The starting design was a 118-residue nanobody whose three CDR loops, helped by part of the framework, sat against the strands and adjoining loops of a Streptomyces killer toxin-like beta/gamma crystallin domain-containing protein. All structures and binding outcomes described here were computed predictions, not measurements.

Target sequence: MKLNRYLSTVGTAAVLLTGMGSAPAQAQDYGFGCINPGGAAIYTVCEMGIHLGGGESVEVDLHESGGYPVHVCVEPAGGGWDLGCAWMVPGSRAKVATNTTGYTRSVQLIVDTNALVDVRVAGVYRKVA

Starting nanobody, numbered sequentially rather than by an antibody scheme: EVQLVESGGGLVQPGGSLRLSCTASGMTSDNFIWGWYRQAPGNQRELAATINPFGSTDYADSVKGRFTISRDKNTVYLQMNSLKPEDTAVYYCHLKVFLPGGGRVDYWGQGTQVTVSS

Structure prediction before any mutation:
């Protein structure tokens, strides 16, 4: 069954599209957004204060990146060795990193691009077991 | 240790072409971004072109349509066509390596002079 076209065409589709002002049970999905500056090979911290329990992973859905691939990493708060990274494009999902320790760590989500222009990067992340 | 060596610079008349090359030795990863930077006298170094591991490229507006970045194995190229006097600069290849254990390391070549003059 082709899954997604029937959601957009019926009068009750407005009900299916009424997510505006509604807060469905998405307690595990967290939005993020940032501007990655162009012209320099610098990274951007797009989300801080992620408390990642032992054995948990950060999964990312990338929604926007201005048509540029994005290198997405999770690293300890304050810097240090990345827990993991993935190259992503809009519409993709990746498990970027796993906390392999037995204790909760404070981590942050960072991005890099090869763009020469400022790139708006946006999506959601979630913590998964 | 990664080392970058540029070649292909020189003197050319306006409207001419040059092809720059940069070869990396000591590479142990394929997760990196190549860049070509340039620096004209009295100016800051500026990024002209990049290419990522998937072959996705980007260019400064001042060189779009005239310059083409490409790669083959451990060598990156910059094909420069329709050269203008304002393209006169020292061109540096740049490599940003994403380490498997985390972190980012930048490597720079020594630079190669490109002079566009009649």
């Amino acid at each position: 069954m082709k899954l997604n076209r029937y959601l957009s065409t019926v009068g009750t589709a407005a009900v299916l599209l009424t997510g505006m002002g509604s807060a469905p049970a998405q307690a595990q999905d967290y939005g993020f957004g940032c501007i990655n500056p162009g012209g320099a090979a610098i990274y951007t911290v797009c989300e801080m204060g992620i408390h990642l329990g032992g054995g948990e992973s950060v999964e990312v859905d990338l929604h926007e990146s201005g048509g540029y691939p994005v290198h997405v990493c999770v690293e300890p708060a304050g810097g240090g060795w990345d827990l993991g990274c993935a190259w992503m494009v809009p519409g993709s999902r990746a498990k970027v990193a796993t906390n392999t320790t037995g204790y909760t760590r404070s981590v942050q989500l960072i991005v890099d691009t090869n763009a020469l222009v400022d790139v708006r990067v946006a999506g959601v992340y979630r913590k998964v077991a | 240790e990664v080392q970058l060596v540029e070649s292909g610079g020189g003197l050319v008349q306006p409207g001419g072409s040059l092809r720059l090359s940069c070869t990396a030795s000591g590479m142990t990863s394929d997760n990196f971004i190549w860049g070509w930077y340039r620096q004209a006298p009295g100016n800051q170094r500026e990024l002209a072109a990049t290419i990522n591991p998937f072959g996705s490229t980007d260019y400064a507006d001042s060189v779009k349509g005239r310059f083409t970045i490409s790669r083959d194995k451990n060598t990156v190229y910059l094909q420069m066509n329709s050269l203008k006097p304002e393209d006169t600069a020292v061109y540096y290849c740049h490599l940003k390596v994403f380490l498997p254990g985390g972190g980012r390391v930048d490597y720079w070549g020594q630079g190669t002079q490109v002079t566009v003059s009649s």

The binder's Ile33, Pro53, Phe54 and Phe98 gathered around target Trp87, while Asn31 hydrogen-bonded to that tryptophan and to target His71. In CDR2, Thr50, Asn52, Ser56 and Asp58 lined the target loop from Asn114 to Leu116, which framework Leu47 also touched. In CDR3, Lys96 and Arg104 formed salt bridges with target Asp112.

The mutant Asp58Leu, in CDR2, was predicted to be strongly deleterious. Asp58 had hydrogen-bonded to target Tyr68 and the backbone of Leu116, while resting against both and Ala115. The mutant could not be placed reliably on the target. Leucine has a similar shape but no polar side-chain atoms, so the missing hydrogen bonds were a likely cause.

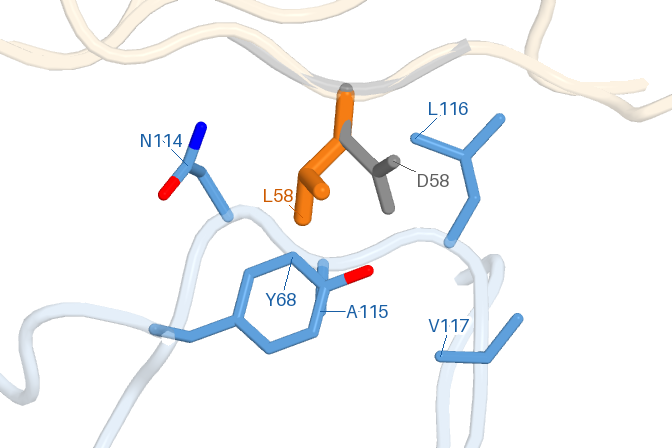
Asp58Leu laid onto the earlier pose, with the old side chain in gray, the new one in orange, and target Tyr68 and Asn114 to Val117 in blue. Here and below, any dashes link polar atoms that lie close in one sampled model; the text counts only contacts that most of the models share.

Predicted affinity decreased sharply with Asp58Phe/Gly101Trp. Phenylalanine could not supply the aspartate's hydrogen bonds either, and tryptophan added bulk in CDR3, where Gly101 had only grazed target Trp81 and Asp82. No dependable binding mode emerged, and either substitution could have contributed.

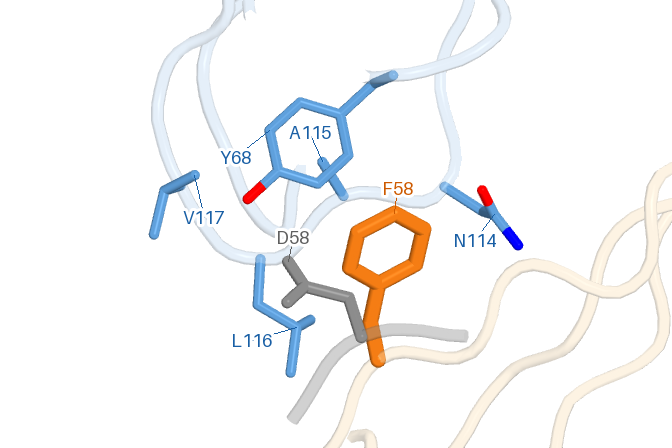
Asp58Phe beside target Tyr68 and Asn114 to Val117.

Gly101Ser/Asp106His, both in CDR3, was predicted to improve binding and became the best design so far. Ser101 now lay against target Trp81. His106 met target Ala41 and hydrogen-bonded to its backbone, where Asp106 had made no lasting contact. Removing a negative charge may also have suited a site containing Asp82 and Asp112, though the contributions of the two substitutions could not be separated.

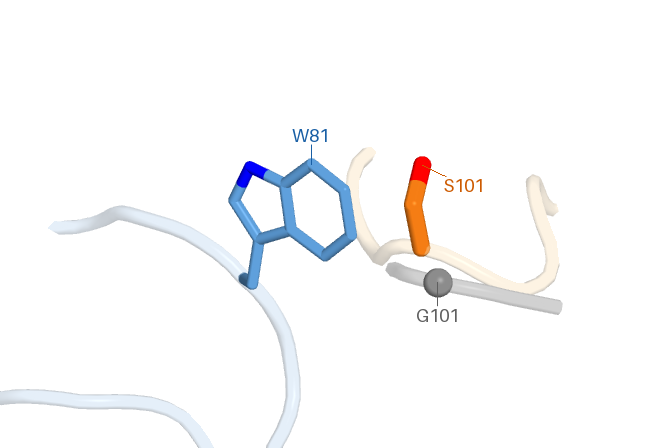
Gly101Ser beside target Trp81.

Built on that design, Ser56Glu/Phe98Trp was predicted to impair binding severely. Ser56 had touched target Pro69 and bonded through its backbone to Asn114, while Phe98 had fitted among target His71, Trp87 and Asp112. The larger side chains may have crowded either site, but the modelled complex was too uncertain to tell.

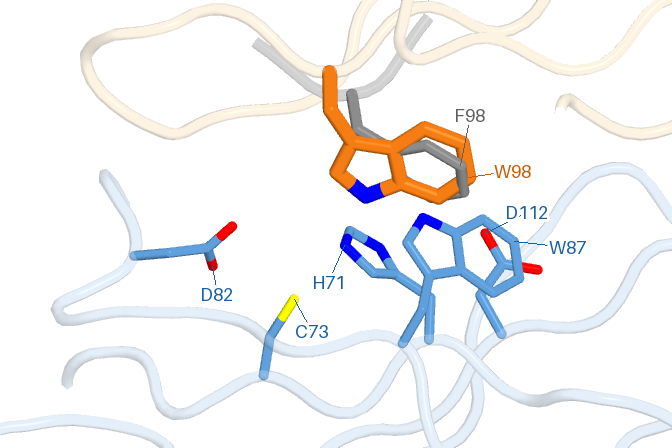
Phe98Trp among target His71, Cys73, Asp82, Trp87 and Asp112.

Asn31His/Phe98Glu brought a large decrease in predicted affinity and gave no convincing complex. In CDR1, histidine may have been unable to reproduce the bonds from Asn31 to target His71 and Trp87. Glutamate replaced an aromatic ring with a negative charge next to target Asp112, plausibly trading packing for repulsion.

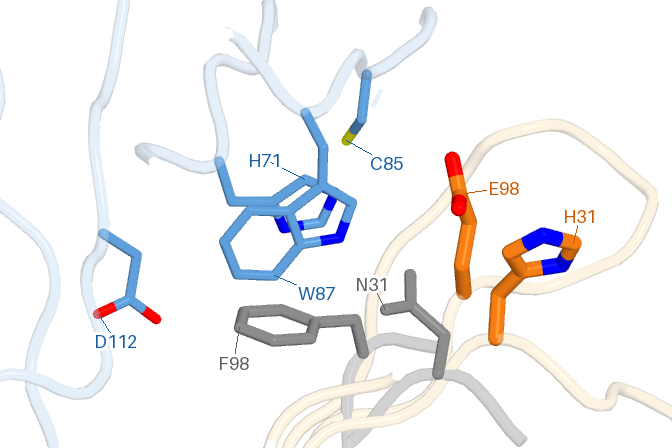
Asn31His/Phe98Glu with target His71, Cys85, Trp87 and Asp112.

The mutant Asp58Tyr/Gly103Val was predicted to be highly deleterious. Tyrosine can hydrogen-bond, but its hydroxyl probably reached too far to replace the aspartate at target Tyr68 and Leu116. Gly103 had only brushed target Asp82, although valine could have restricted the shape of CDR3. With the mutant's position unresolved, neither explanation could be confirmed.

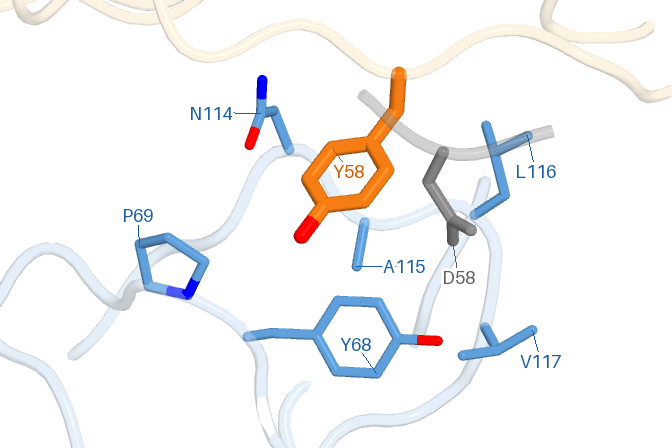
Asp58Tyr near target Tyr68, Pro69 and Asn114 to Val117.

Asn52Tyr, alone in CDR2, was predicted to impair binding greatly. Asn52 had nestled against target Asn114, whereas the mutant found no well-defined fit. An aromatic ring may have been too large for the space beside this target loop.

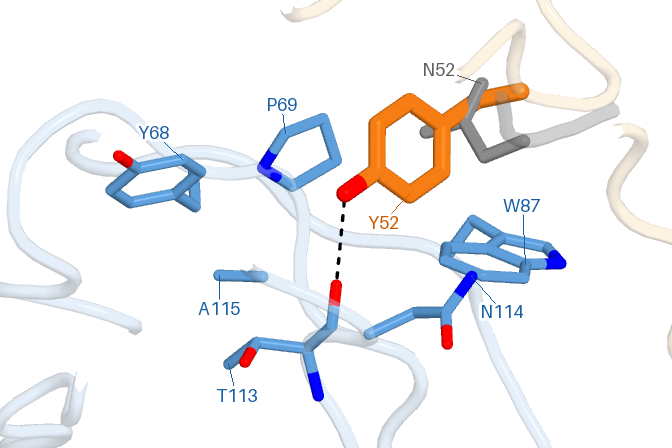
Asn52Tyr among target Tyr68, Pro69, Trp87 and Asn114.

With Ile33Tyr/Gly102Arg, predicted affinity decreased steeply. Ile33 in CDR1 had supplied a compact nonpolar surface against target Trp87 and Asn114, and Gly102 had lain just within reach of target Trp81 and Asp82. Tyrosine may have overfilled its site, or CDR3 may have needed the flexible glycine. The mutant's contacts were too uncertain to decide.

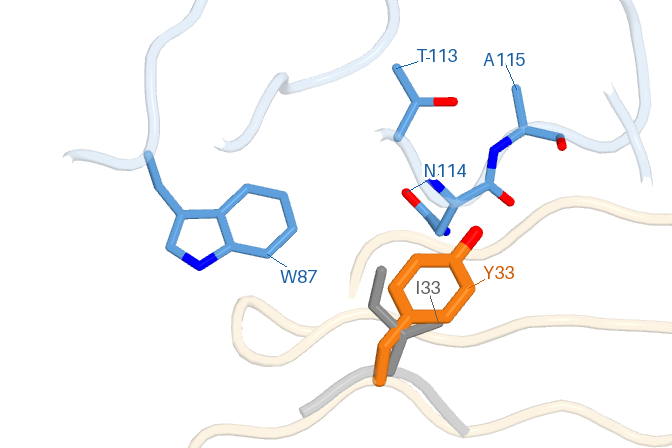
Ile33Tyr laid onto the earlier pose, with target Trp87 and Thr113 to Ala115.

Lys96Asn/Arg104Tyr was predicted to be strongly deleterious and yielded no reliable arrangement on the target. Lys96 had paired with target Asp112, and Arg104 with both Asp82 and Asp112 while lying against Tyr43. Removing both positive charges from CDR3 probably left this acidic patch without suitable partners.

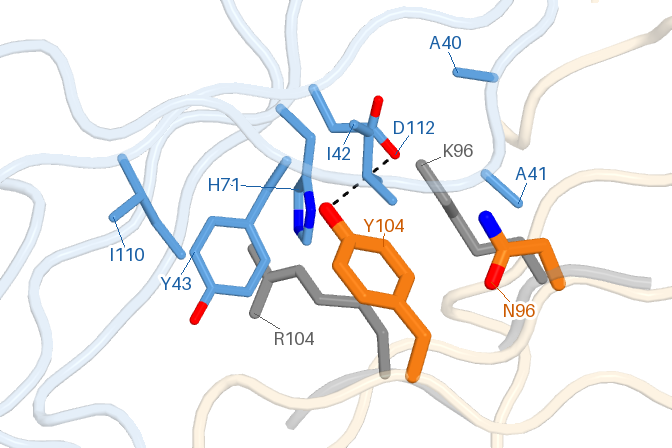
Lys96Asn/Arg104Tyr near target Ala41, Tyr43, His71 and Asp112.

Ser56Thr/Lys96Tyr was predicted to be beneficial, and both substitutions were carried forward. Thr56 kept the serine's contacts with target Pro69 and Asn114. Tyr96 exchanged the salt bridge to target Asp112 for a hydrogen bond and packed against Ala41 and Asp112. Elsewhere, the backbones of binder Gly102 and target Asp82 formed a hydrogen bond, while Phe98 lost contact with target Trp87. Position 96 evidently did not need a charge, though the gain could not be assigned to tyrosine alone.

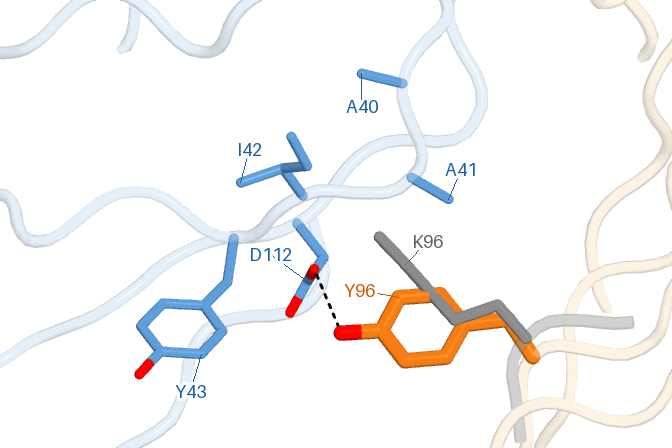
Lys96Tyr beside target Ala40 to Tyr43 and Asp112.

The single substitution Asn31Leu was predicted to impair binding severely. Leucine is close to asparagine in size but cannot make its hydrogen bonds to target His71 and Trp87. Their loss probably explained why no trustworthy complex was obtained.

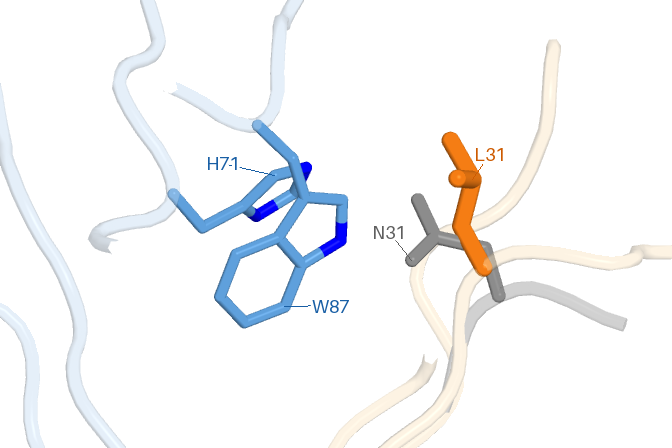
Asn31Leu beside target His71 and Trp87.

Arg104Tyr on its own caused a large decrease in predicted affinity. Tyrosine still lay against target Tyr43, but the salt bridges to Asp82 and Asp112 were gone. Phe98 regained target Trp87, while Gly102 lost its backbone bond and CDR2 lost some packing against target Asn114 and Ala115. This suggested that position 104 needed its positive charge, for which an aromatic contact could not compensate.

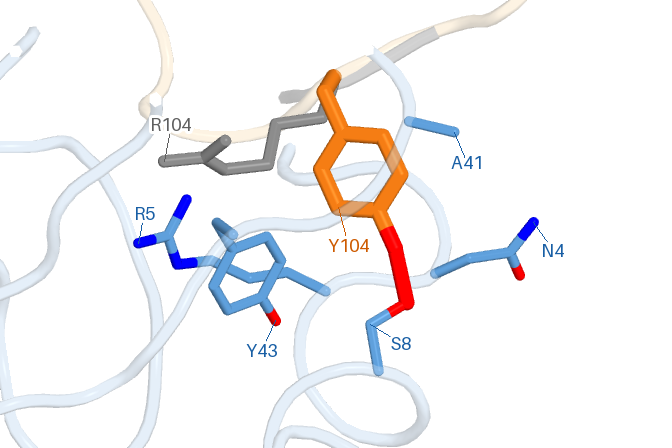
Arg104Tyr, with the old binder laid onto the new pose, near target Asn4, Arg5, Ser8, Ala41 and Tyr43.

Predicted affinity increased with Phe54Leu in CDR2, making this mutant the best design so far. Phenylalanine had touched target Trp87, and leucine reached both Trp87 and Pro69. The binder's Asn52 and Phe98 also came against Trp87, although Thr50 lost packing against target Asn114 and Leu116, and Gly102 lost its backbone bond. The smaller side chain may have let the loops settle more closely around the tryptophan.

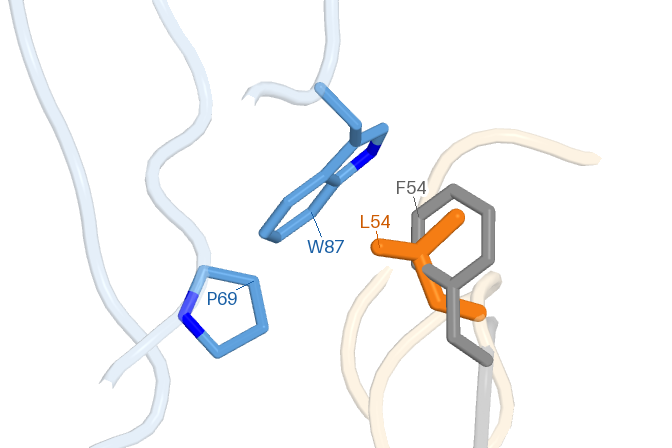
Phe54Leu beside target Pro69 and Trp87.

Asn52Ile/Tyr96Trp was predicted to be highly deleterious. In the best design so far, Asn52 hydrogen-bonded to target Asn114, and Tyr96 to target Asp112 and the backbone of Tyr43. Both replacements preserved the packing, and Ile52 even added target Pro69, but these hydrogen bonds disappeared. Nonpolar contact seemed a poor exchange for them at one or both positions.

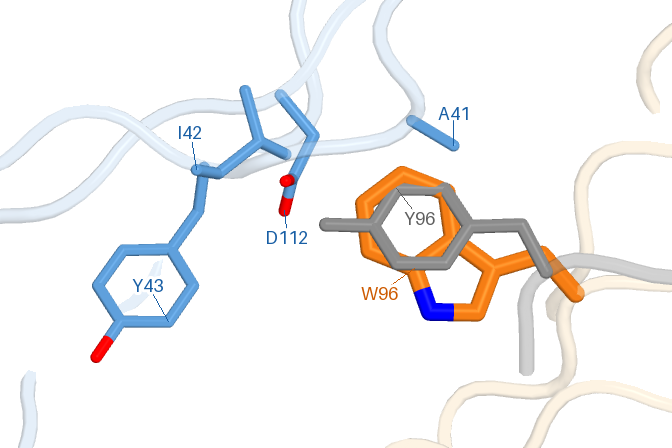
Tyr96Trp with target Ala41, Ile42, Tyr43 and Asp112.

The mutant Asn52Glu/Tyr96Lys was predicted to impair binding greatly, and its placement was unresolved. Lysine gave up the tyrosine's ring and hydroxyl, but it had paired with target Asp112 in earlier designs. Suspicion therefore fell more on the longer, charged glutamate beside target Trp87 and Asn114, although that substitution was not tested alone.

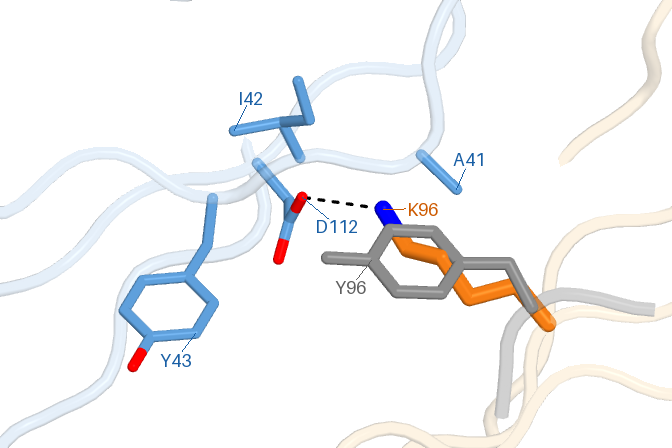
Tyr96Lys with target Ala41, Ile42, Tyr43 and Asp112.

Asn31Tyr sharply decreased predicted affinity. The ring leaned on target Trp87, but the asparagine's hydrogen bonds to Trp87 and His71 were lost, along with its packing against His71. A regained salt bridge between Arg104 and target Asp82 did not make up the difference. Like the histidine and leucine mutants, this pointed to a need for a small, precisely placed amide.

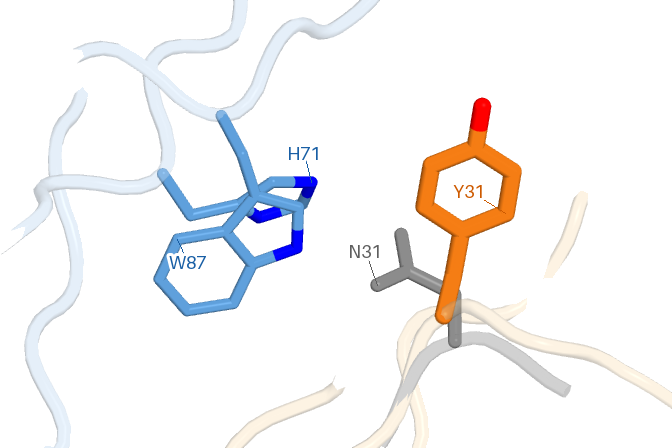
Asn31Tyr beside target His71 and Trp87.

The best design overall was Phe54Leu/Ser56Thr/Lys96Tyr/Gly101Ser/Asp106His. It was predicted to bind far better than the starting nanobody, and its interface was modelled with confidence.

Final sequence: EVQLVESGGGLVQPGGSLRLSCTASGMTSDNFIWGWYRQAPGNQRELAATINPLGTTDYADSVKGRFTISRDKNTVYLQMNSLKPEDTAVYYCHLYVFLPSGGRVHYWGQGTQVTVSS

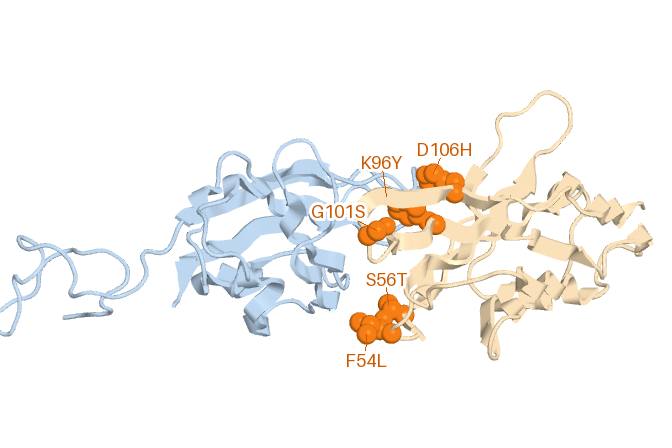
The whole final complex, with the target in pale blue, the binder in pale orange and the side chains that differ from the start as orange spheres.

Against this target, the predictions favored moderately sized nonpolar side chains around Trp87, supplied by the binder's Ile33, Pro53, Leu54 and Phe98. Beside that cluster they favored short polar residues: Asn31 for target His71 and Trp87, Thr50 and Asn52 for target Asn114, and Asp58 for target Tyr68 and the Leu116 backbone. Thr56 and Leu47 added packing against target Pro69 and Leu116, respectively.

In CDR3, they favored a positive charge at Arg104, which paired with target Glu75 and Asp112 in the final complex, and a ring bearing a hydroxyl at Tyr96, which both packed against and hydrogen-bonded to Asp112. Ser101 and His106 together extended the interface to target Trp81 and Ala41. The clearest changes to avoid were replacing Asn31, Asn52 or Asp58 with nonpolar or aromatic residues and removing the charge at 104. Extra bulk at 33 or 98 and acids at 52 or 98 also appeared unfavorable, though those predictions came only from paired substitutions.